# A nanobody against limonene-1,2-epoxide hydrolase

The target, limonene-1,2-epoxide hydrolase from Actinomycetota: MSSAPSPAATVDAFIAAICADDLERALTMVSDDVVYDNVPVGAVEGPDGIRQVLGGFLAPATGIDWVVHRQVAEGGTVMNERTDRFEMGGTWHELPVMGVFEVADGRITLWRDYFDMAPLQALLGGG

The starting nanobody, numbered sequentially along its chain: QVQLQESGGGLVQAGGSLRLSCAASGNVPSINGVGWYRQAPGKEREFVAAIMAFDLTAYADSVKGRFTISRDNAKNTVYLQMNSLKPEDTAVYYCASDRRKYWGQGTQVTVSS

The two are predicted to dock like this:
């Protein structure tokens, strides 16, 4: 009997790995052709793309706590509402996010996050 | 393996400017997510600024509006432009990559009254 995780369980494990600061374990749960799409910023492909983009976003963080408030799944599609919290310089910052995931064969093939760019820019302090 | 080398530190009067450089060599893909940190005598090392994918940048509250981080991908170099310097900015400045796995040797910045 196969024990392959459901799409929802796959996304749960993926977020848990990121919160544990274990990006390489998280990347074992994505496909080779995964699309990582941060809608206000742009999209990248493949595990190396996620490593560069997500690793870059988390570079100043000393704590990661992505809190999923709601999650629904239908077939291979998983959607969640979450608050992506991270600690930088002793202060916790929060970004509200809506995420869409496509999962096939226990691997994420699409990860698309919708969020408001203005709060993100203010939070990061960049221009 | 990534090697990082800071340069550009020195002595400057309050209100002045300096530009720090962080040159990366070795496994080049780590230039995304390069951060600047500083440590004043008797204090903990603290975050200053970071540059991320898509040229997104992050700054500590104490330096916002005065410091600007940028990069030159052709030279694998990240810069920290420090304007309106204050004596409180006196510290050894370090760059780090790969979520603080690799660190440079540091460069001294001293801001006199």
């Amino acid at each position: 009997m196969s024990s392959a995780p459901s799409p929802a369980a796959t996304v749960d494990a993926f977020i848990a790995a990121i919160c544990a600061d274990d990006l390489e374990r998280a990347l074992t749960m994505v496909s080779d052709d995964v699309v990582y799409d941060n809608v206000p910023v742009g999209a990248v492909e493949g595990p190396d793309g996620i490593r560069q983009v997500l690793g870059g976003f988390l570079a100043p963080a000393t704590g990661i706590d992505w809190v999923v408030h709601r999650q629904v799944a239908e077939g291979g599609t998983v959607m969640n509402e979450r608050t992506d919290r991270f600690e930088m310089g002793g202060t916790w910052h929060e970004l509200p996010v809506m995420g869409v995931f496509e999962v096939a064969d226990g691997r994420i093939t699409l990860w698309r996050d919708y969020f408001d760019m203005a709060p993100l820019q203010a939070l990061l302090g960049g221009g | 393996q990534v090697q990082l080398q800071e340069s550009g530190g020195g002595l400057v009067q309050a209100g002045g400017s300096l530009r720090l450089s962080c040159a990366a060599s070795g496994n080049v893909p780590s230039i995304n997510g390069v951060g600047w940190y500083r440590q004043a005598p008797g204090k903990e090392r603290e975050f200053v600024a970071a540059i991320m994918a898509f040229d997104l940048t992050a700054y500590a509250d104490s330096v916002k509006g005065r410091f600007t981080i940028s990069r030159d991908n052709a030279k694998n170099t990240v810069y920290l432009q420090m304007n309106s310097l204050k004596p409180e900015d006196t510290a050894v400045y370090y760059c780090a990559s790969d979520r603080r796995k690799y660190w440079g040797q540091g460069t001294q910045v001293t801001v006199s009254s």

The site spanned two helical stretches of the target, one carrying V53 and F57, the other M117 and L124. The binder's CDR2 lay across both and reached target V41 and G42, while CDR3 sat by target D21 and A61. Every structure and outcome here was a model's prediction, not a laboratory measurement. Each trial mutated the best binder so far, called the parent sequence.

## The CDR2 tip and CDR3

With F54I+T57I adopted in CDR2, the binder was predicted to hold the target far more loosely. Binder F54 had packed against target V41, G42 and V53, whereas T57 only grazed the surface. The variant had no reliable pose, and neither mutation could be blamed alone.

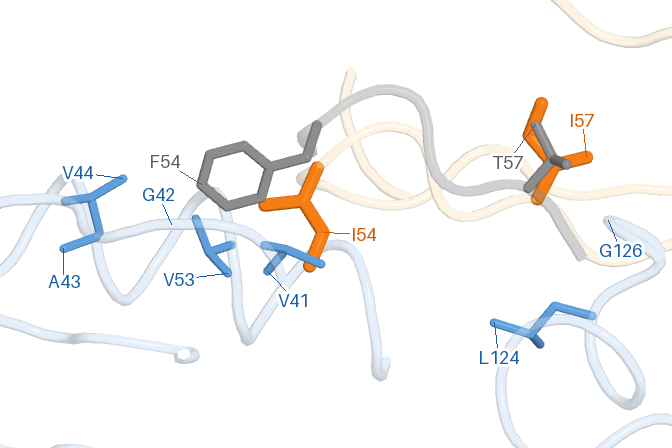
F54I+T57I near target V41, V53 and L124, with old side chains gray, new ones orange and target residues blue. The close-ups each come from a single predicted structure, whose polar contacts are dashed; only those that persist from model to model count as bonds in the text.

In the model, F54Y+R99K appeared to leave the binder better at binding, and it became the parent sequence. The tyrosine kept a ring against target V41 and V53. In CDR3, lysine preserved the salt bridge to target D21 and packed against target A59 instead of L58, while binder R100 added a hydrogen bond to the target's P60 backbone. Either conservative change could have been responsible.

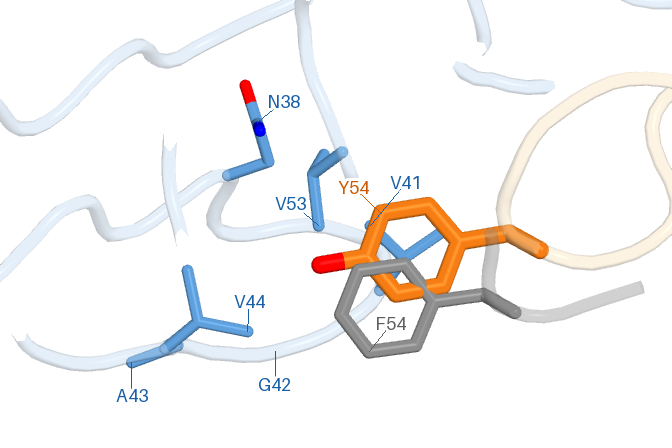
F54Y beside target N38, V41 and V53.

The predicted effect of R100W was unfavorable. The arginine had hydrogen-bonded to the backbone of target A59, P60 and A61; tryptophan only packed against the first two. Binder N32 gained a bond to the target's Q52 backbone, but the large, rigid indole may have suited this turn poorly.

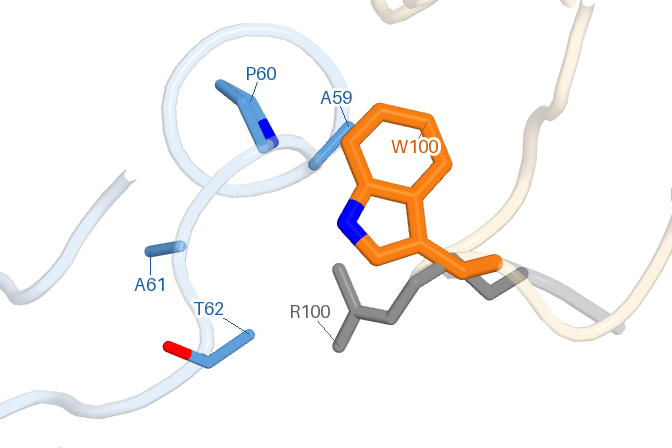
R100W beside target A59, P60 and A61.

Y54L likely disfavored complex formation. Leucine touched target V41 and V53 just as tyrosine had, so the contacts did not explain the drop. Perhaps a flat ring covered these valines better than a branched chain.

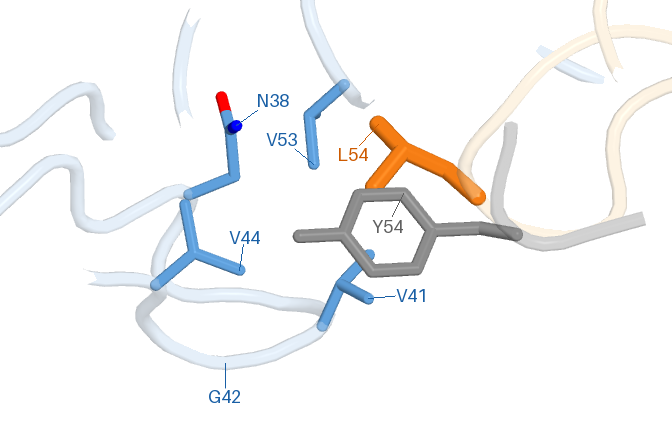
Y54L beside target V41 and V53.

## The CDR1 edge

Once N32R was made, the modelled interaction was undermined. The binder's asparagine had brushed target Q52 and G56, and arginine brushed only G56. The longer, charged side chain found no partner, which may have been the cost.

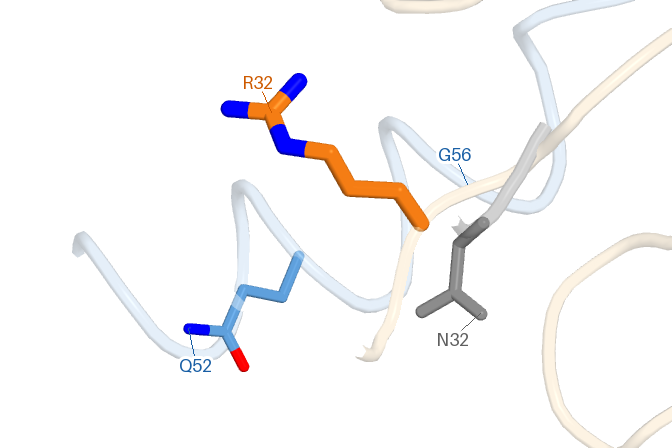
N32R near target Q52 and G56.

With G33L+Y54F, the binder was expected to bind much more loosely, and no dependable pose emerged. Binder G33 had lain close to target G56, A59 and P60, where a leucine might not fit. Phenylalanine at binder 54 had been tolerated in the starting design, so I suspected G33L, although it was never tested alone.

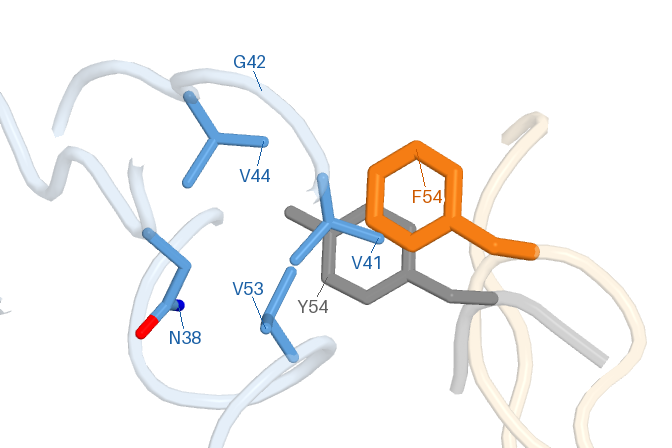
Y54F near target N38, V41 and V53.

## Along CDR2

A58W appeared, in the model, to make the binder worse at binding. The alanine had rested on target L124, and tryptophan reached target M88 as well. However, binder L56 lost its packing against target F57, suggesting that the added bulk displaced a useful neighbor.

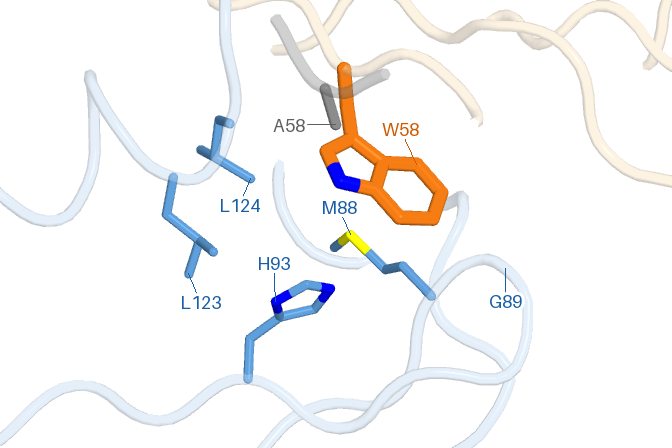
A58W beside target M88 and L124.

The computed effect of T57Q+Y59N was about neutral, and the parent sequence stayed. Where the binder's threonine had made only glancing contact, the glutamine residue formed backbone hydrogen bonds with target Q121 and G126. Binder position 59 stopped packing against target G126 but kept its bond to L124, which joined two backbones and needed no tyrosine ring.

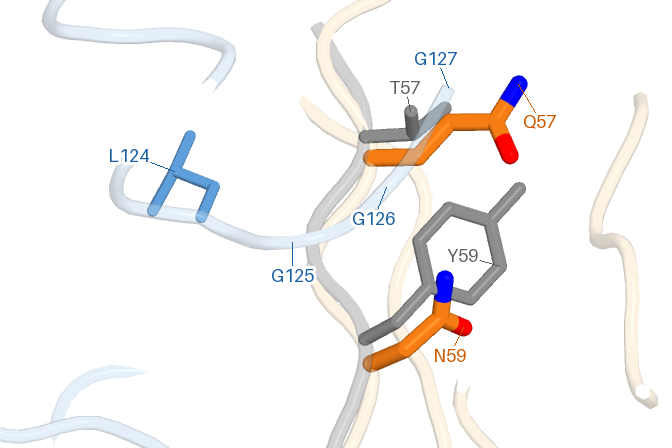
T57Q+Y59N beside target L124, G125 and G126.

A53S likely favored complex formation, and it was carried forward. The binder's alanine had simply packed against target V53. Serine packed against both V53 and F57 and hydrogen-bonded to their backbone, while binder L56 gained contact with target Q121. A hydroxyl seemed to suit this spot by gripping the helix main chain with little added volume.

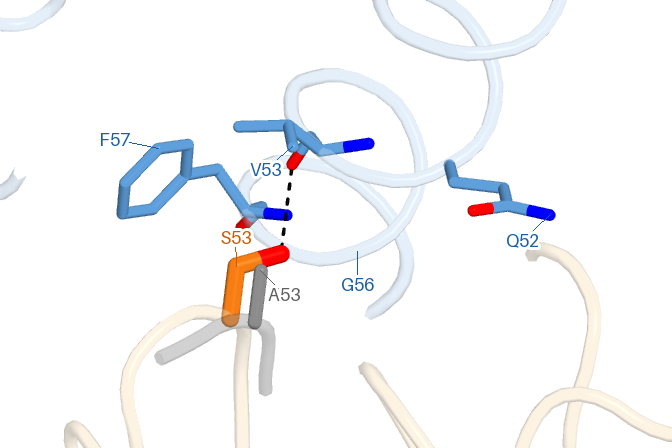
A53S beside target V53, G56 and F57.

## CDR3 and its target loops

Once Y54I+K99V was made, the predicted interaction was severely undermined, leaving no trustworthy pose. The pair removed both the binder's ring on target V41 and V53 and the positive charge that paired with target D21. Either loss, or both, could have mattered.

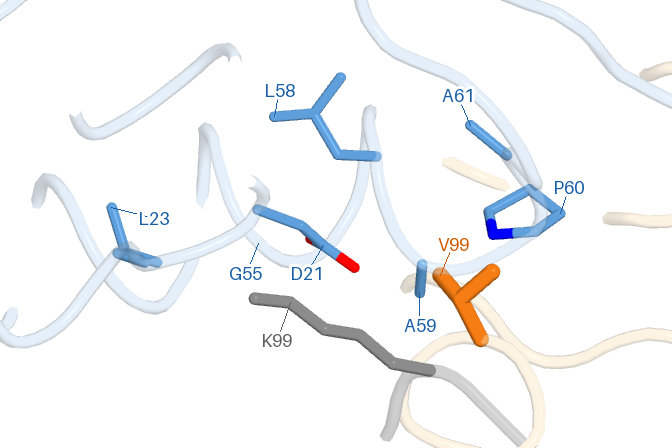
K99V, overlaid on the parent sequence's pose, near target D21 and A59.

With R100L adopted, the binder was predicted to bind more tightly, and this became the parent sequence. Leucine gave up the arginine's hydrogen bonds to the target backbone and packed against target T62. Elsewhere, binder Y54 now hydrogen-bonded to and packed against target N38, and binder N32 bonded to the Q52 backbone. Tryptophan had shed the same arginine bonds and gained the same N32 bond, so leucine's advantage plausibly lay in its smaller size and the new T62 and N38 contacts.

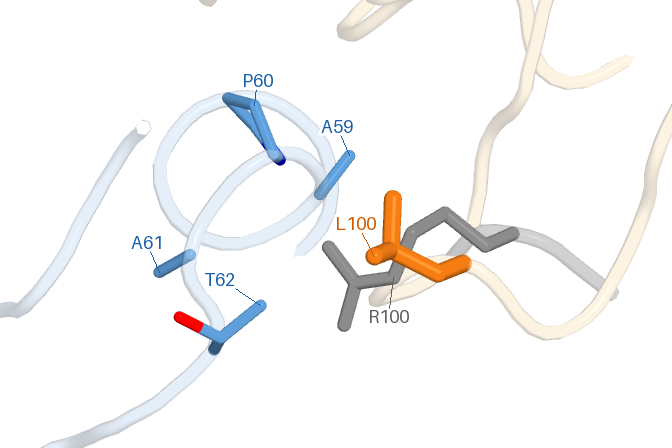
R100L beside target A61 and T62.

## CDR2 across the helices and strands

In the model, L56S left the binder far worse at binding. The leucine had nestled against target F57, M117 and L120, a hydrophobic patch spanning both helices. Serine only skimmed target F57 and L124, and binder Y54 lost target N38. A new backbone bond between binder A58 and target L124 apparently could not replace the nonpolar packing.

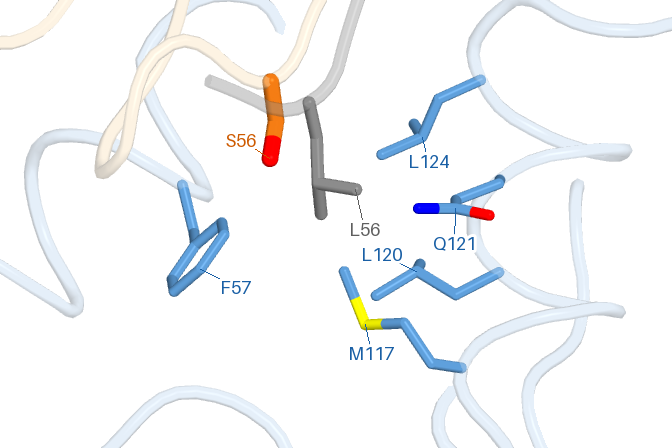
L56S beside target F57, M117 and L120.

The predicted effect of L56Q+D98E was strongly unfavorable. Glutamine left that same patch and packed against target L124 instead, while binder position 98 only brushed target A59 with either acid. Binder K99 gained bonds to the target backbone, but N32 and L100 lost their partners. Given the serine result, a polar residue at binder 56 was the likelier cause, though it was not isolated here.

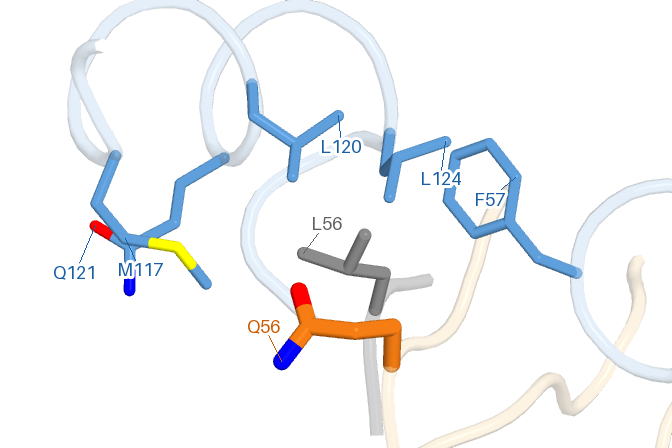
L56Q beside target F57, M117 and L124.

M52V likely disfavored the complex. The binder's methionine had stretched across target F57, P60 and M88, and valine reached only the first two. Binder Y54 again lost target N38. This hydrophobic surface seemed to need the longer, more flexible side chain.

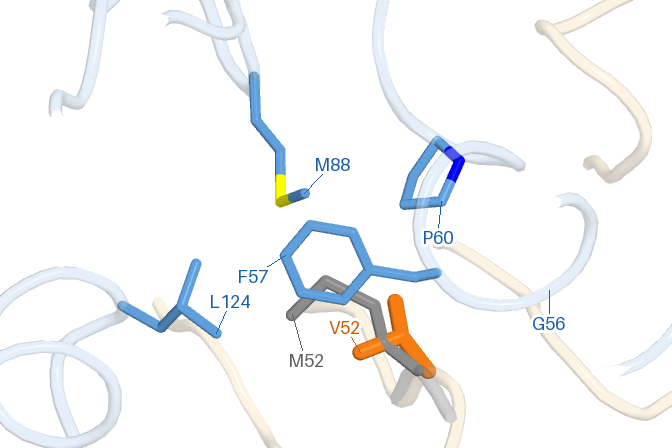
M52V beside target F57, P60 and M88.

Once T57S was made, the computed interaction was greatly weakened. Both residues only grazed the target around L124, so direct contacts could not account for so large an effect. Binder N32, F47 and A58 lost their contacts with target Q52, M88 and L124 respectively, hinting that the binder had shifted.

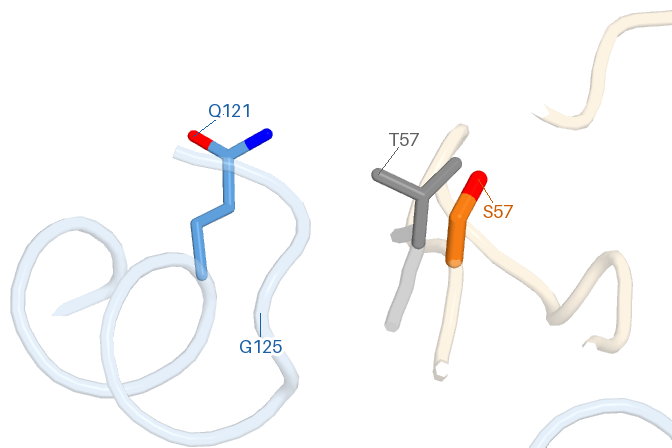
T57S near target Q121 and G125.

With V28L+Y54R, the binder was expected to bind far more loosely. In CDR1, the valine had made no lasting contact, and leucine merely brushed target Q52. Arginine hydrogen-bonded to the backbone of target V41 and G42 but gave up N38 and V53, and binder S53 stopped packing against target F57. Losing the ring would fit the earlier changes at binder 54, though V28L may have contributed.

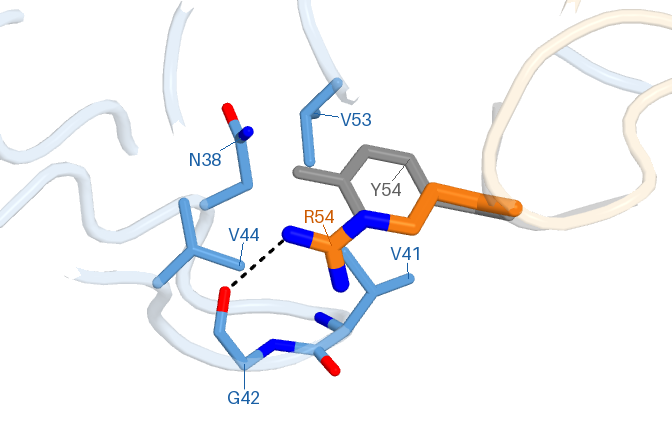
Y54R beside target N38, V41 and V53.

## What the target wanted

The best design carried A53S+F54Y+R99K+R100L: QVQLQESGGGLVQAGGSLRLSCAASGNVPSINGVGWYRQAPGKEREFVAAIMSYDLTAYADSVKGRFTISRDNAKNTVYLQMNSLKPEDTAVYYCASDKLKYWGQGTQVTVSS

It was predicted to bind far better than the start, with moderate confidence in its interface.

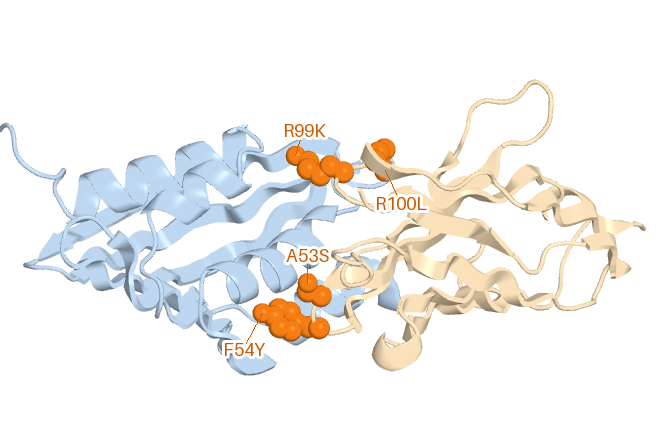
The final complex, with the target pale blue, the binder pale orange and side chains that differ from the start as orange spheres.

The predictions favored an interface carried mainly by CDR2. Its hydrophobic center was binder L56 on target F57, M117 and L120, together with a long M52 reaching target P60 and M88. They favored a small hydroxyl at binder 53 for the helix backbone, and a ring at 54, with tyrosine covering target V41 and V53 and bonding to N38. In CDR3, the favored design kept a positive charge at 99 opposite target D21, though that was never tested alone, and a medium-sized hydrophobic side chain at 100 against target T62.

The predictions argued against polar residues at binder 56, aliphatic or charged replacements at 54, valine at 52, serine at 57, arginine at 32, tryptophan at 58 or 100, and possibly bulk at 33. Extra hydrogen bonds were not enough in themselves: the model favored them where the hydrophobic packing on the two helices stayed intact.